Substitutions in a nanobody designed against an archaeal 6-pyruvoyl tetrahydropterin synthase family protein

The target was a 6-pyruvoyl tetrahydropterin synthase family protein from Archaea.

Target sequence: MYLSIDGWKSNFTFSAGHMIPAHKKCSRLHGHTYAVHARVHGEQDKSGMIVDFAVVKDAMRKIVDELDHRVLLPKKGVVKEKNEVTIIEDGKRYVFPETDVVLIDVPSLTAENLAKYVLEKICKEIKNENISEIEIGISEGWGQDAWVSKRL

Starting nanobody, numbered sequentially along the chain: QVQLQESGGGLVQAGDSLRLSCAASGRISSSDWMGWFRQAPGKEREFVAASGDAELYADSVKGRFTISRNNAKNTVYLQMNSLKPEDTAVYYCVAFRFTGKMTTAEVEENGYWGQGTQVTVSS

All structures and effects reported here come from computational prediction, and none was measured.

Design 1. Glu55Tyr/Tyr57Glu was predicted to bind much worse than the starting nanobody, which served as the baseline. In that baseline, these CDR2 residues formed backbone-to-backbone hydrogen bonds with a target strand, Glu55 with Ser4 and Tyr57 with Tyr2. The binder's Tyr57 ring also lay against both target residues. The variant could not be placed reliably, and the effects of the two substitutions could not be separated.

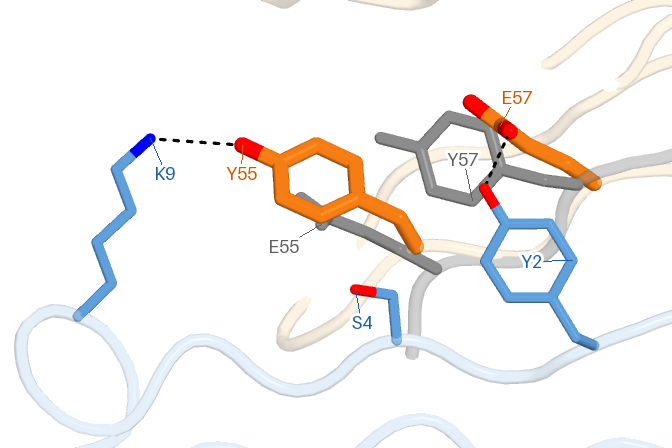
Glu55Tyr/Tyr57Glu near target Tyr2, Ser4 and Lys9, with old side chains in gray, new ones in orange and target residues in blue. Dashes in these pictures mark polar contacts in a single prediction; some don't hold up in repeat predictions, and the text doesn't count them.

Design 2. Tyr57Lys/Gly100Asn was expected to hurt binding. Lys57 kept the backbone bond and side-chain contact with target Tyr2 but lost contact with Ser4. In CDR3, Gly100 had formed a backbone hydrogen bond with target Gly48, whereas Asn100 only grazed the target from Ile50 to Ala54. The binder's Met102 also lost contact with target Met1. Either substitution could have been responsible.

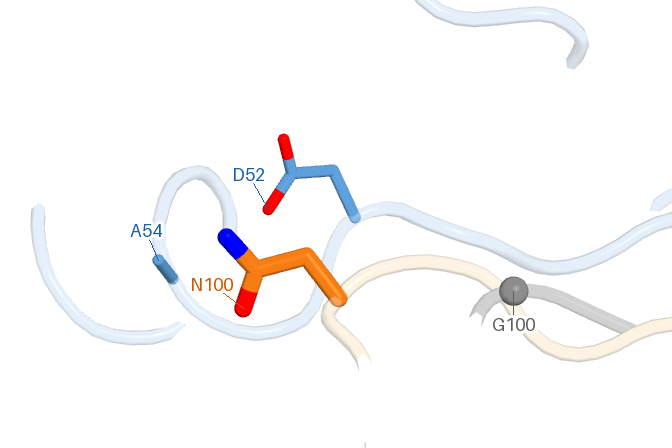
Gly100Asn near target Asp52 and Ala54, with the old binder superimposed on the new pose.

Design 3. Predicted binding was much worse with Tyr57Arg/Met102Tyr. The pair replaced the ring lying on target Tyr2 and Ser4 with a flexible, charged side chain. It also put a bulky ring in place of CDR3 Met102, which had touched target Met1 and made a backbone hydrogen bond to Gln44. No dependable model of the complex emerged to show which change mattered more.

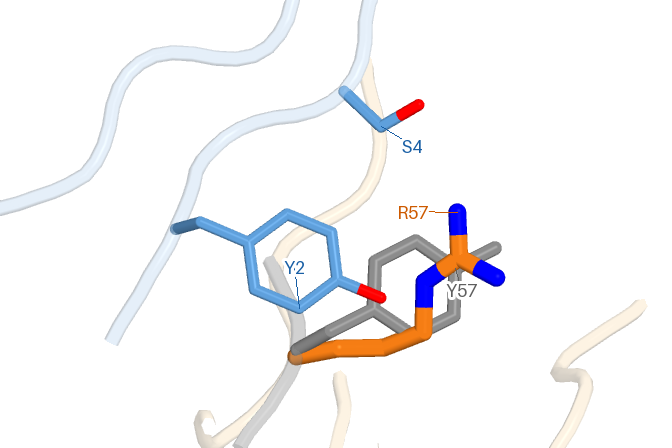
Tyr57Arg with target Tyr2 and Ser4.

Design 4. Asp59Pro, at the end of CDR2, was predicted to bind worse. Asp59 had both touched target Met1 and formed a hydrogen bond with its backbone. Proline retained the contact but not the bond. The loss of this polar anchor was a plausible cause, although proline's rigidity may also have contributed.

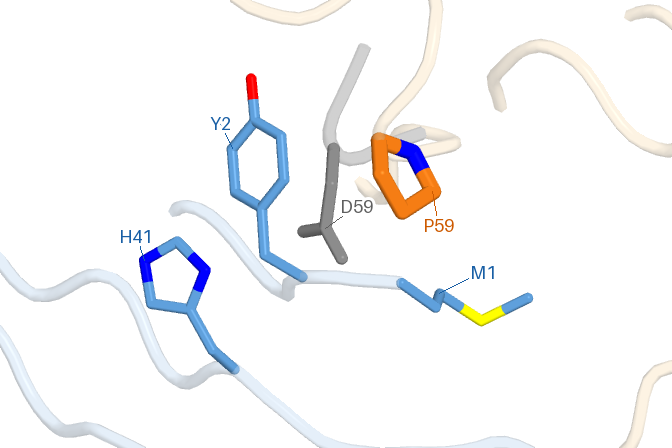
Asp59Pro with target Met1, Tyr2 and His41.

Design 5. Leu56Gly/Tyr57Asp was expected to hurt binding severely. In CDR2, Leu56 had rested on a hydrophobic patch formed by target Met1, Leu3 and Phe53. Glycine removed that side chain, while aspartate replaced the neighboring ring with a short, charged group. The variant's position on the target was uncertain, and losing so much nonpolar surface was a likely reason. The starting nanobody remained the baseline.

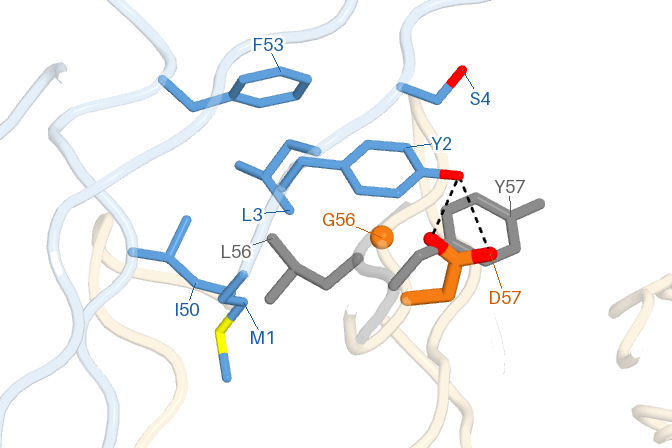
Leu56Gly/Tyr57Asp with target Met1, Tyr2, Leu3, Ser4, Ile50 and Phe53.

Design 6. Ala54Leu was predicted to bind better and became the baseline. The small Ala54 side chain in CDR2 had reached only target Phe53. Leucine also reached Leu3 and Ile5 on the strand and Lys57 on the helix, suggesting that it filled hydrophobic space that alanine had left open. The gain came even though the binder's framework Lys62 now lay near the like-charged target Arg39.

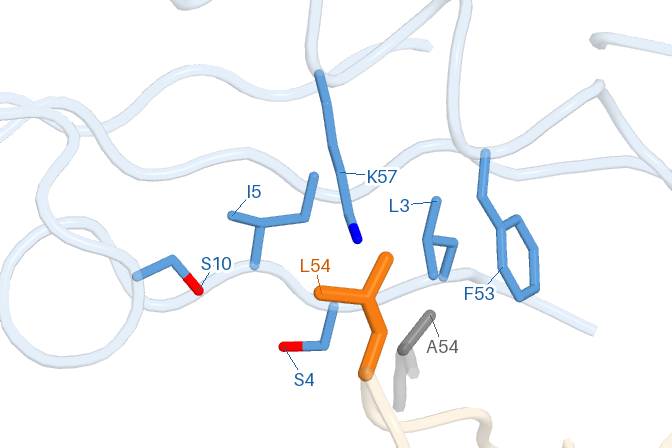
Ala54Leu with target Leu3, Ser4, Ile5, Ser10, Phe53 and Lys57.

Design 7. Leu54Ile left predicted binding essentially unchanged. Isoleucine preserved the contacts with target Leu3, Ile5 and Phe53 but did not reach Lys57, and the binder's Lys62 was no longer close to target Arg39. The shared hydrophobic contacts appeared to matter more than the branching of the side chain. Leu54 was retained.

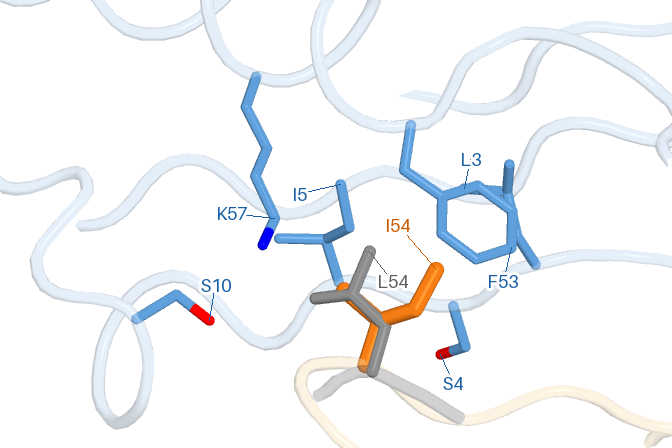
Leu54Ile with target Leu3, Ser4, Ile5, Ser10, Phe53 and Lys57.

Design 8. With Leu56Trp, the nanobody was predicted to bind much worse. Tryptophan still touched target Met1 and Phe53, but it exchanged the contact with Leu3 for one with Ile50. Hydrophobicity alone was evidently insufficient here, and the large, flat ring probably fitted the patch less well than the compact leucine.

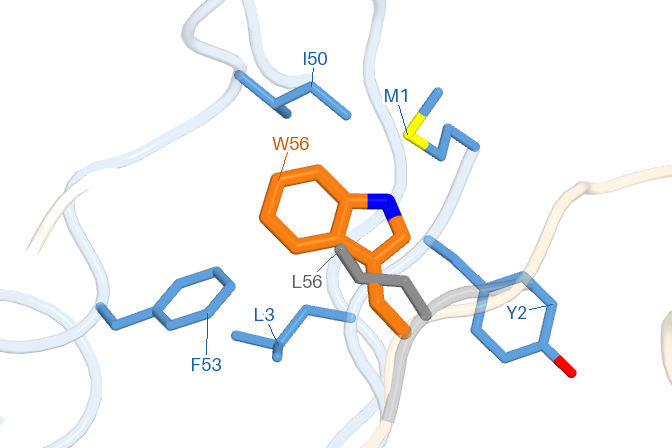
Leu56Trp with target Met1, Tyr2, Leu3, Ile50 and Phe53.

Design 9. Asp53Arg was expected to hurt binding substantially. In the current baseline, Asp53 of CDR2 formed a salt bridge with target Lys57. Arginine removed that pairing and introduced a positive charge where the lysine would be likely to repel it. No reliable binding arrangement was found, so this explanation rested on the baseline structure.

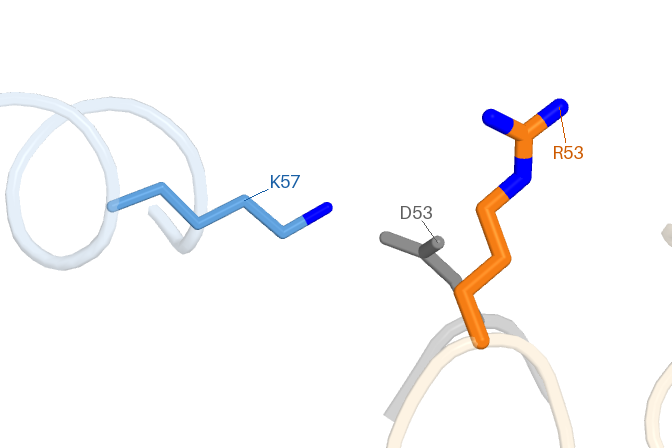
Asp53Arg near target Lys57, with the variant superimposed on the earlier design's pose.

Design 10. Tyr57Glu on its own was predicted to bind much worse, and the complex could not be modeled with confidence. Glutamate could in principle make the same backbone bond to target Tyr2, but it lacked the ring that had covered Tyr2 and Ser4. This suggested a need for an uncharged aromatic side chain, consistent with the poorer predictions for every design carrying a charge at binder position 57.

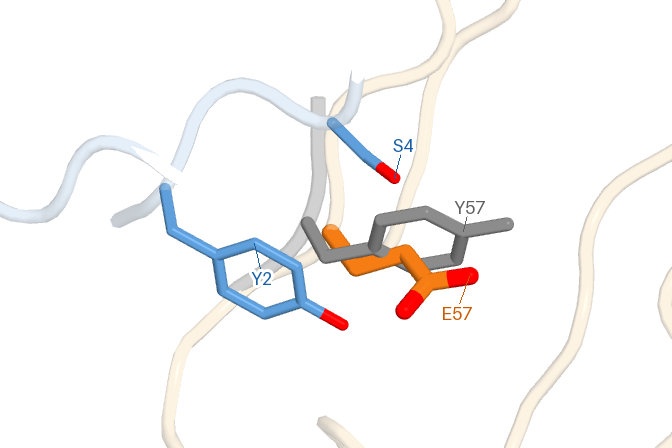
Tyr57Glu near target Tyr2 and Ser4, with the variant superimposed on the earlier design's pose.

Design 11. Leu54Val was expected neither to help nor to hurt appreciably. Like isoleucine, valine contacted target Leu3, Ile5 and Phe53 without reaching Lys57. The binder's Leu56 also lost contact with target Met1, at no evident cost. A smaller branched side chain thus seemed sufficient to bridge the strand and helix, and the baseline kept Leu54.

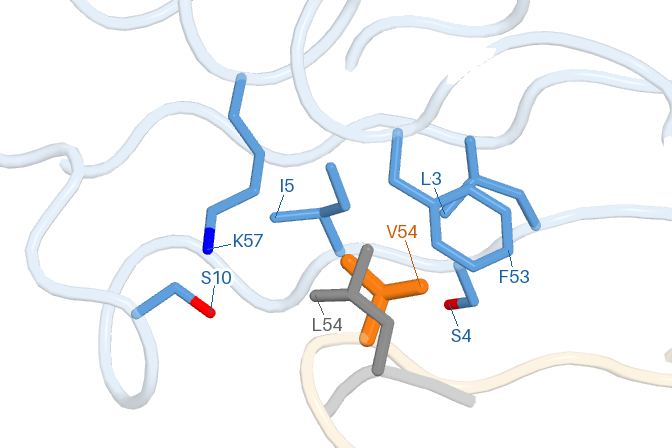
Leu54Val with target Leu3, Ser4, Ile5, Ser10, Phe53 and Lys57.

Design 12. Much worse binding was predicted for Asp53His/Met102Glu. Histidine removed the negative charge paired with target Lys57, while glutamate introduced a charge where Met102 had touched target Met1 and bonded to Gln44. The variant had no well-defined placement. The result agreed with a need for an acid at binder position 53, although Met102Glu could also have contributed.

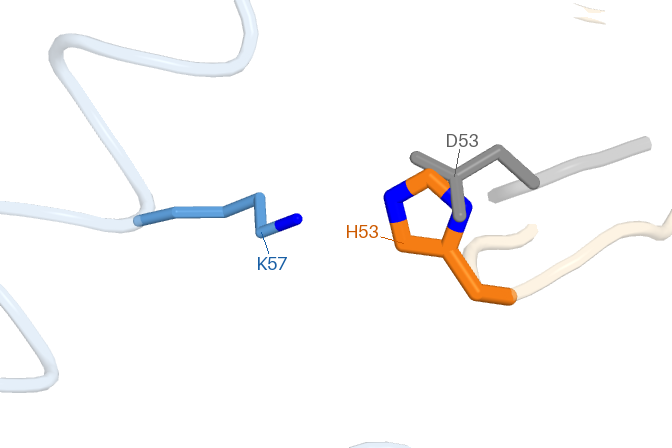
Asp53His with target Lys57.

Design 13. Tyr57Phe/Asp59Glu was expected to help binding and was carried forward, with Leu54, as the new baseline. Phe57 kept the backbone bond to target Tyr2 and the ring contacts with Tyr2 and Ser4, so the hydroxyl appeared dispensable. In the preceding baseline, Asp59 had touched target Met1 and formed hydrogen bonds with its backbone and with His41. The longer Glu59 preserved these interactions and also rested against His41. That added contact may have helped, but neither substitution was tested alone.

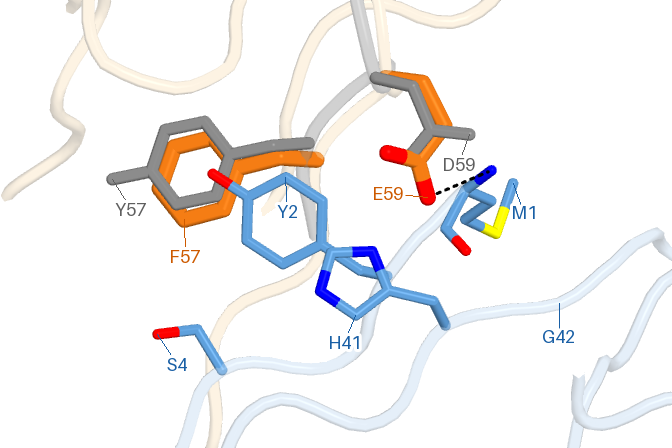
Tyr57Phe/Asp59Glu with target Met1, Tyr2, Ser4, His41 and Gly42.

Design 14. Glu59Tyr was predicted to bind much worse. Tyrosine kept the backbone bond to target Met1 and the contacts with Met1 and His41, and it added a bond to the Gly42 backbone and contact with Tyr2. The binder's Lys62 was also no longer near target Arg39. However, the hydrogen bond to His41 and the negative charge were lost. The contacts did not fully explain so large a decline, but an acid seemed to suit this site better than a bulky ring.

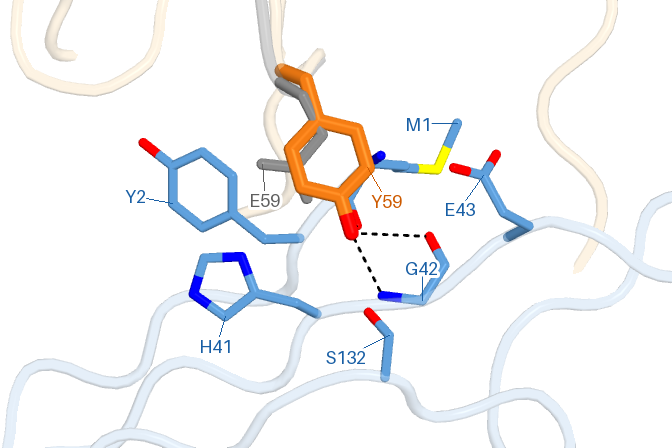
Glu59Tyr with target Met1, Tyr2, His41, Gly42, Glu43 and Ser132.

Design 15. Glu55Asp/Glu59Asp, which shortened two acidic side chains, was expected to hurt binding. Asp55 retained the backbone bond with target Ser4 but lost the salt bridge that Glu55 made with Lys9 in this baseline. Asp59 remained attached to target Met1 but neither touched nor bonded to His41. Reduced reach at either position could have accounted for the decline.

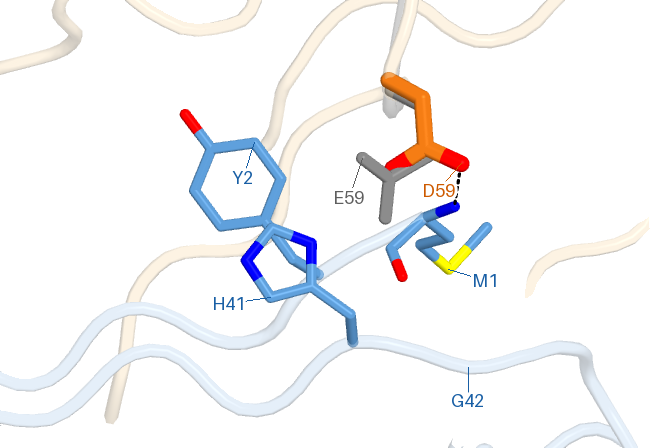
Glu59Asp with target Met1, Tyr2, His41 and Gly42.

Design 16. The Leu56Tyr/Phe98Tyr variant was predicted to bind much worse. Tyr56 kept leucine's contacts with target Met1, Leu3 and Phe53 and added Tyr2. In CDR3, Tyr98 lay against target Phe53 as Phe98 had done. No lost contact explained the outcome. A poor fit for aromatic rings at binder position 56 would agree with Leu56Trp, but an effect of Phe98Tyr could not be excluded.

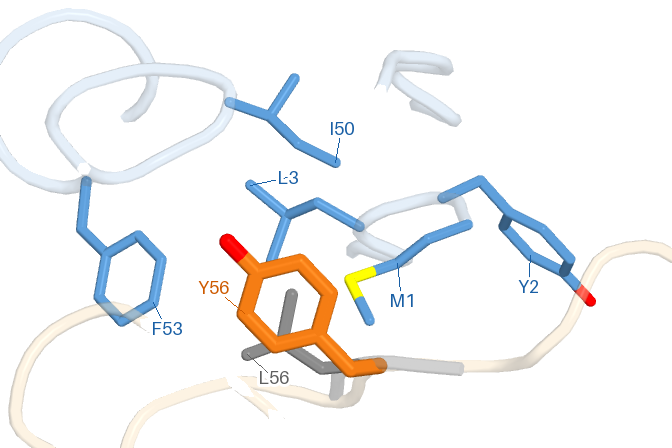
Leu56Tyr with target Met1, Tyr2, Leu3, Ile50 and Phe53.

Design 17. Leu54Arg/Met102Arg was expected to hurt binding greatly, and it yielded no trustworthy complex. Leu54 had sat among target Leu3, Ile5, Phe53 and Lys57, a largely hydrophobic site with a positive neighbor that would probably disfavor arginine. Met102 only brushed target Ser47, Gly48 and Met49 in this baseline. Leu54Arg was therefore the more plausible cause, although it was not isolated.

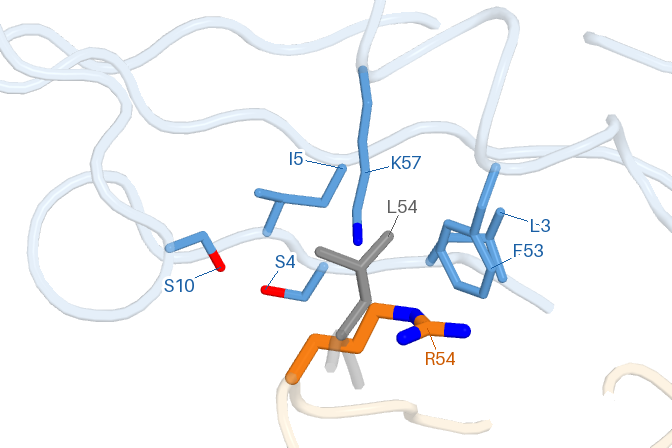
Leu54Arg with target Leu3, Ser4, Ile5, Ser10, Phe53 and Lys57.

Design 18. Glu59Asp/Lys101Arg was predicted to bind worse. Here Asp59 kept the hydrogen bonds to the target Met1 backbone and His41 but no longer rested against His41. In CDR3, Lys101 had been only marginally in contact with target Ser47 and Met49, whereas Arg101 lay against Gly48. The result was consistent with a preference for glutamate at binder position 59, but the contribution of Lys101Arg was unresolved.

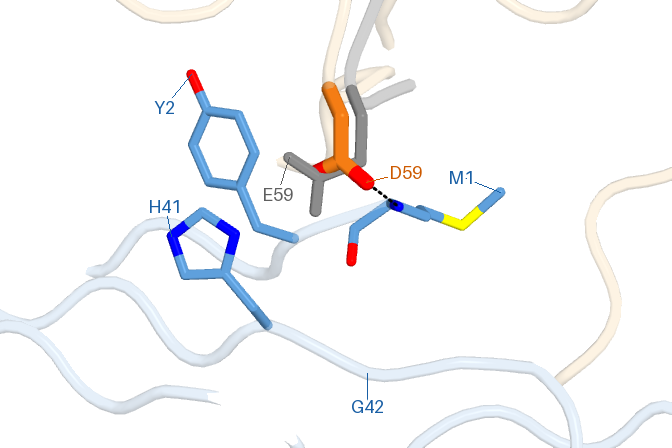
Glu59Asp with target Met1, Tyr2, His41 and Gly42.

The best nanobody overall was design 13, which carried Ala54Leu/Tyr57Phe/Asp59Glu. It was predicted to bind much better than the starting nanobody, with moderate confidence in the modeled interface.

Final sequence: QVQLQESGGGLVQAGDSLRLSCAASGRISSSDWMGWFRQAPGKEREFVAASGDLELFAESVKGRFTISRNNAKNTVYLQMNSLKPEDTAVYYCVAFRFTGKMTTAEVEENGYWGQGTQVTVSS

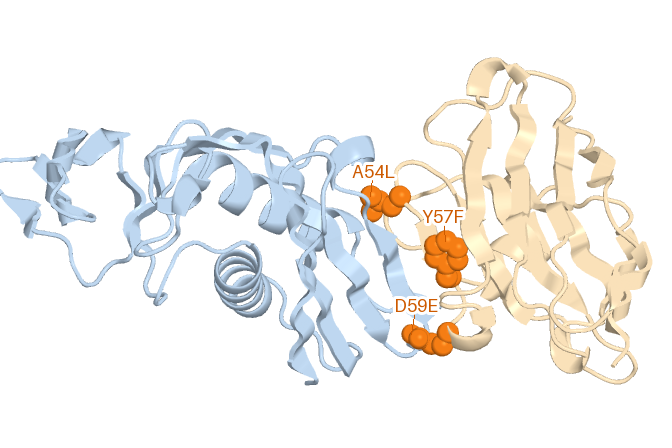
The whole final complex, with the target in pale blue, the binder in pale orange and side chains that differ from the start as orange spheres.

For this target, the predictions favored a CDR2 that paired its backbone with Tyr2 and Ser4 of the N-terminal strand and covered the hydrophobic patch between that strand and Phe53. At binder position 54, leucine, isoleucine and valine suited the patch about equally, and leucine outperformed alanine. Position 56 favored leucine, while position 57 favored an aromatic ring against the strand. The preferred binder also had three acids around this core: Asp53 paired with target Lys57, Glu55 with Lys9, and Glu59 with the Met1 backbone and His41.

Outside this segment, the binder's Trp33 and Phe98 contacted target Phe53, Phe47 contacted Met1, and Thr103 contacted Gly48. Its Lys62 lay against target Tyr2 and His41 and formed a salt bridge with Glu135. None of these binder residues was varied alone, so their requirements remained uncertain.

Single substitutions argued against arginine at binder position 53, tryptophan at 56, glutamate at 57, and proline or tyrosine at 59. Paired substitutions gave weaker evidence against arginine at 54, glycine or tyrosine at 56, other charges at 57, and shortening the glutamates at 55 and 59. Overall, the predictions favored well-fitted nonpolar side chains at the center and acids able to reach their partners at the edges.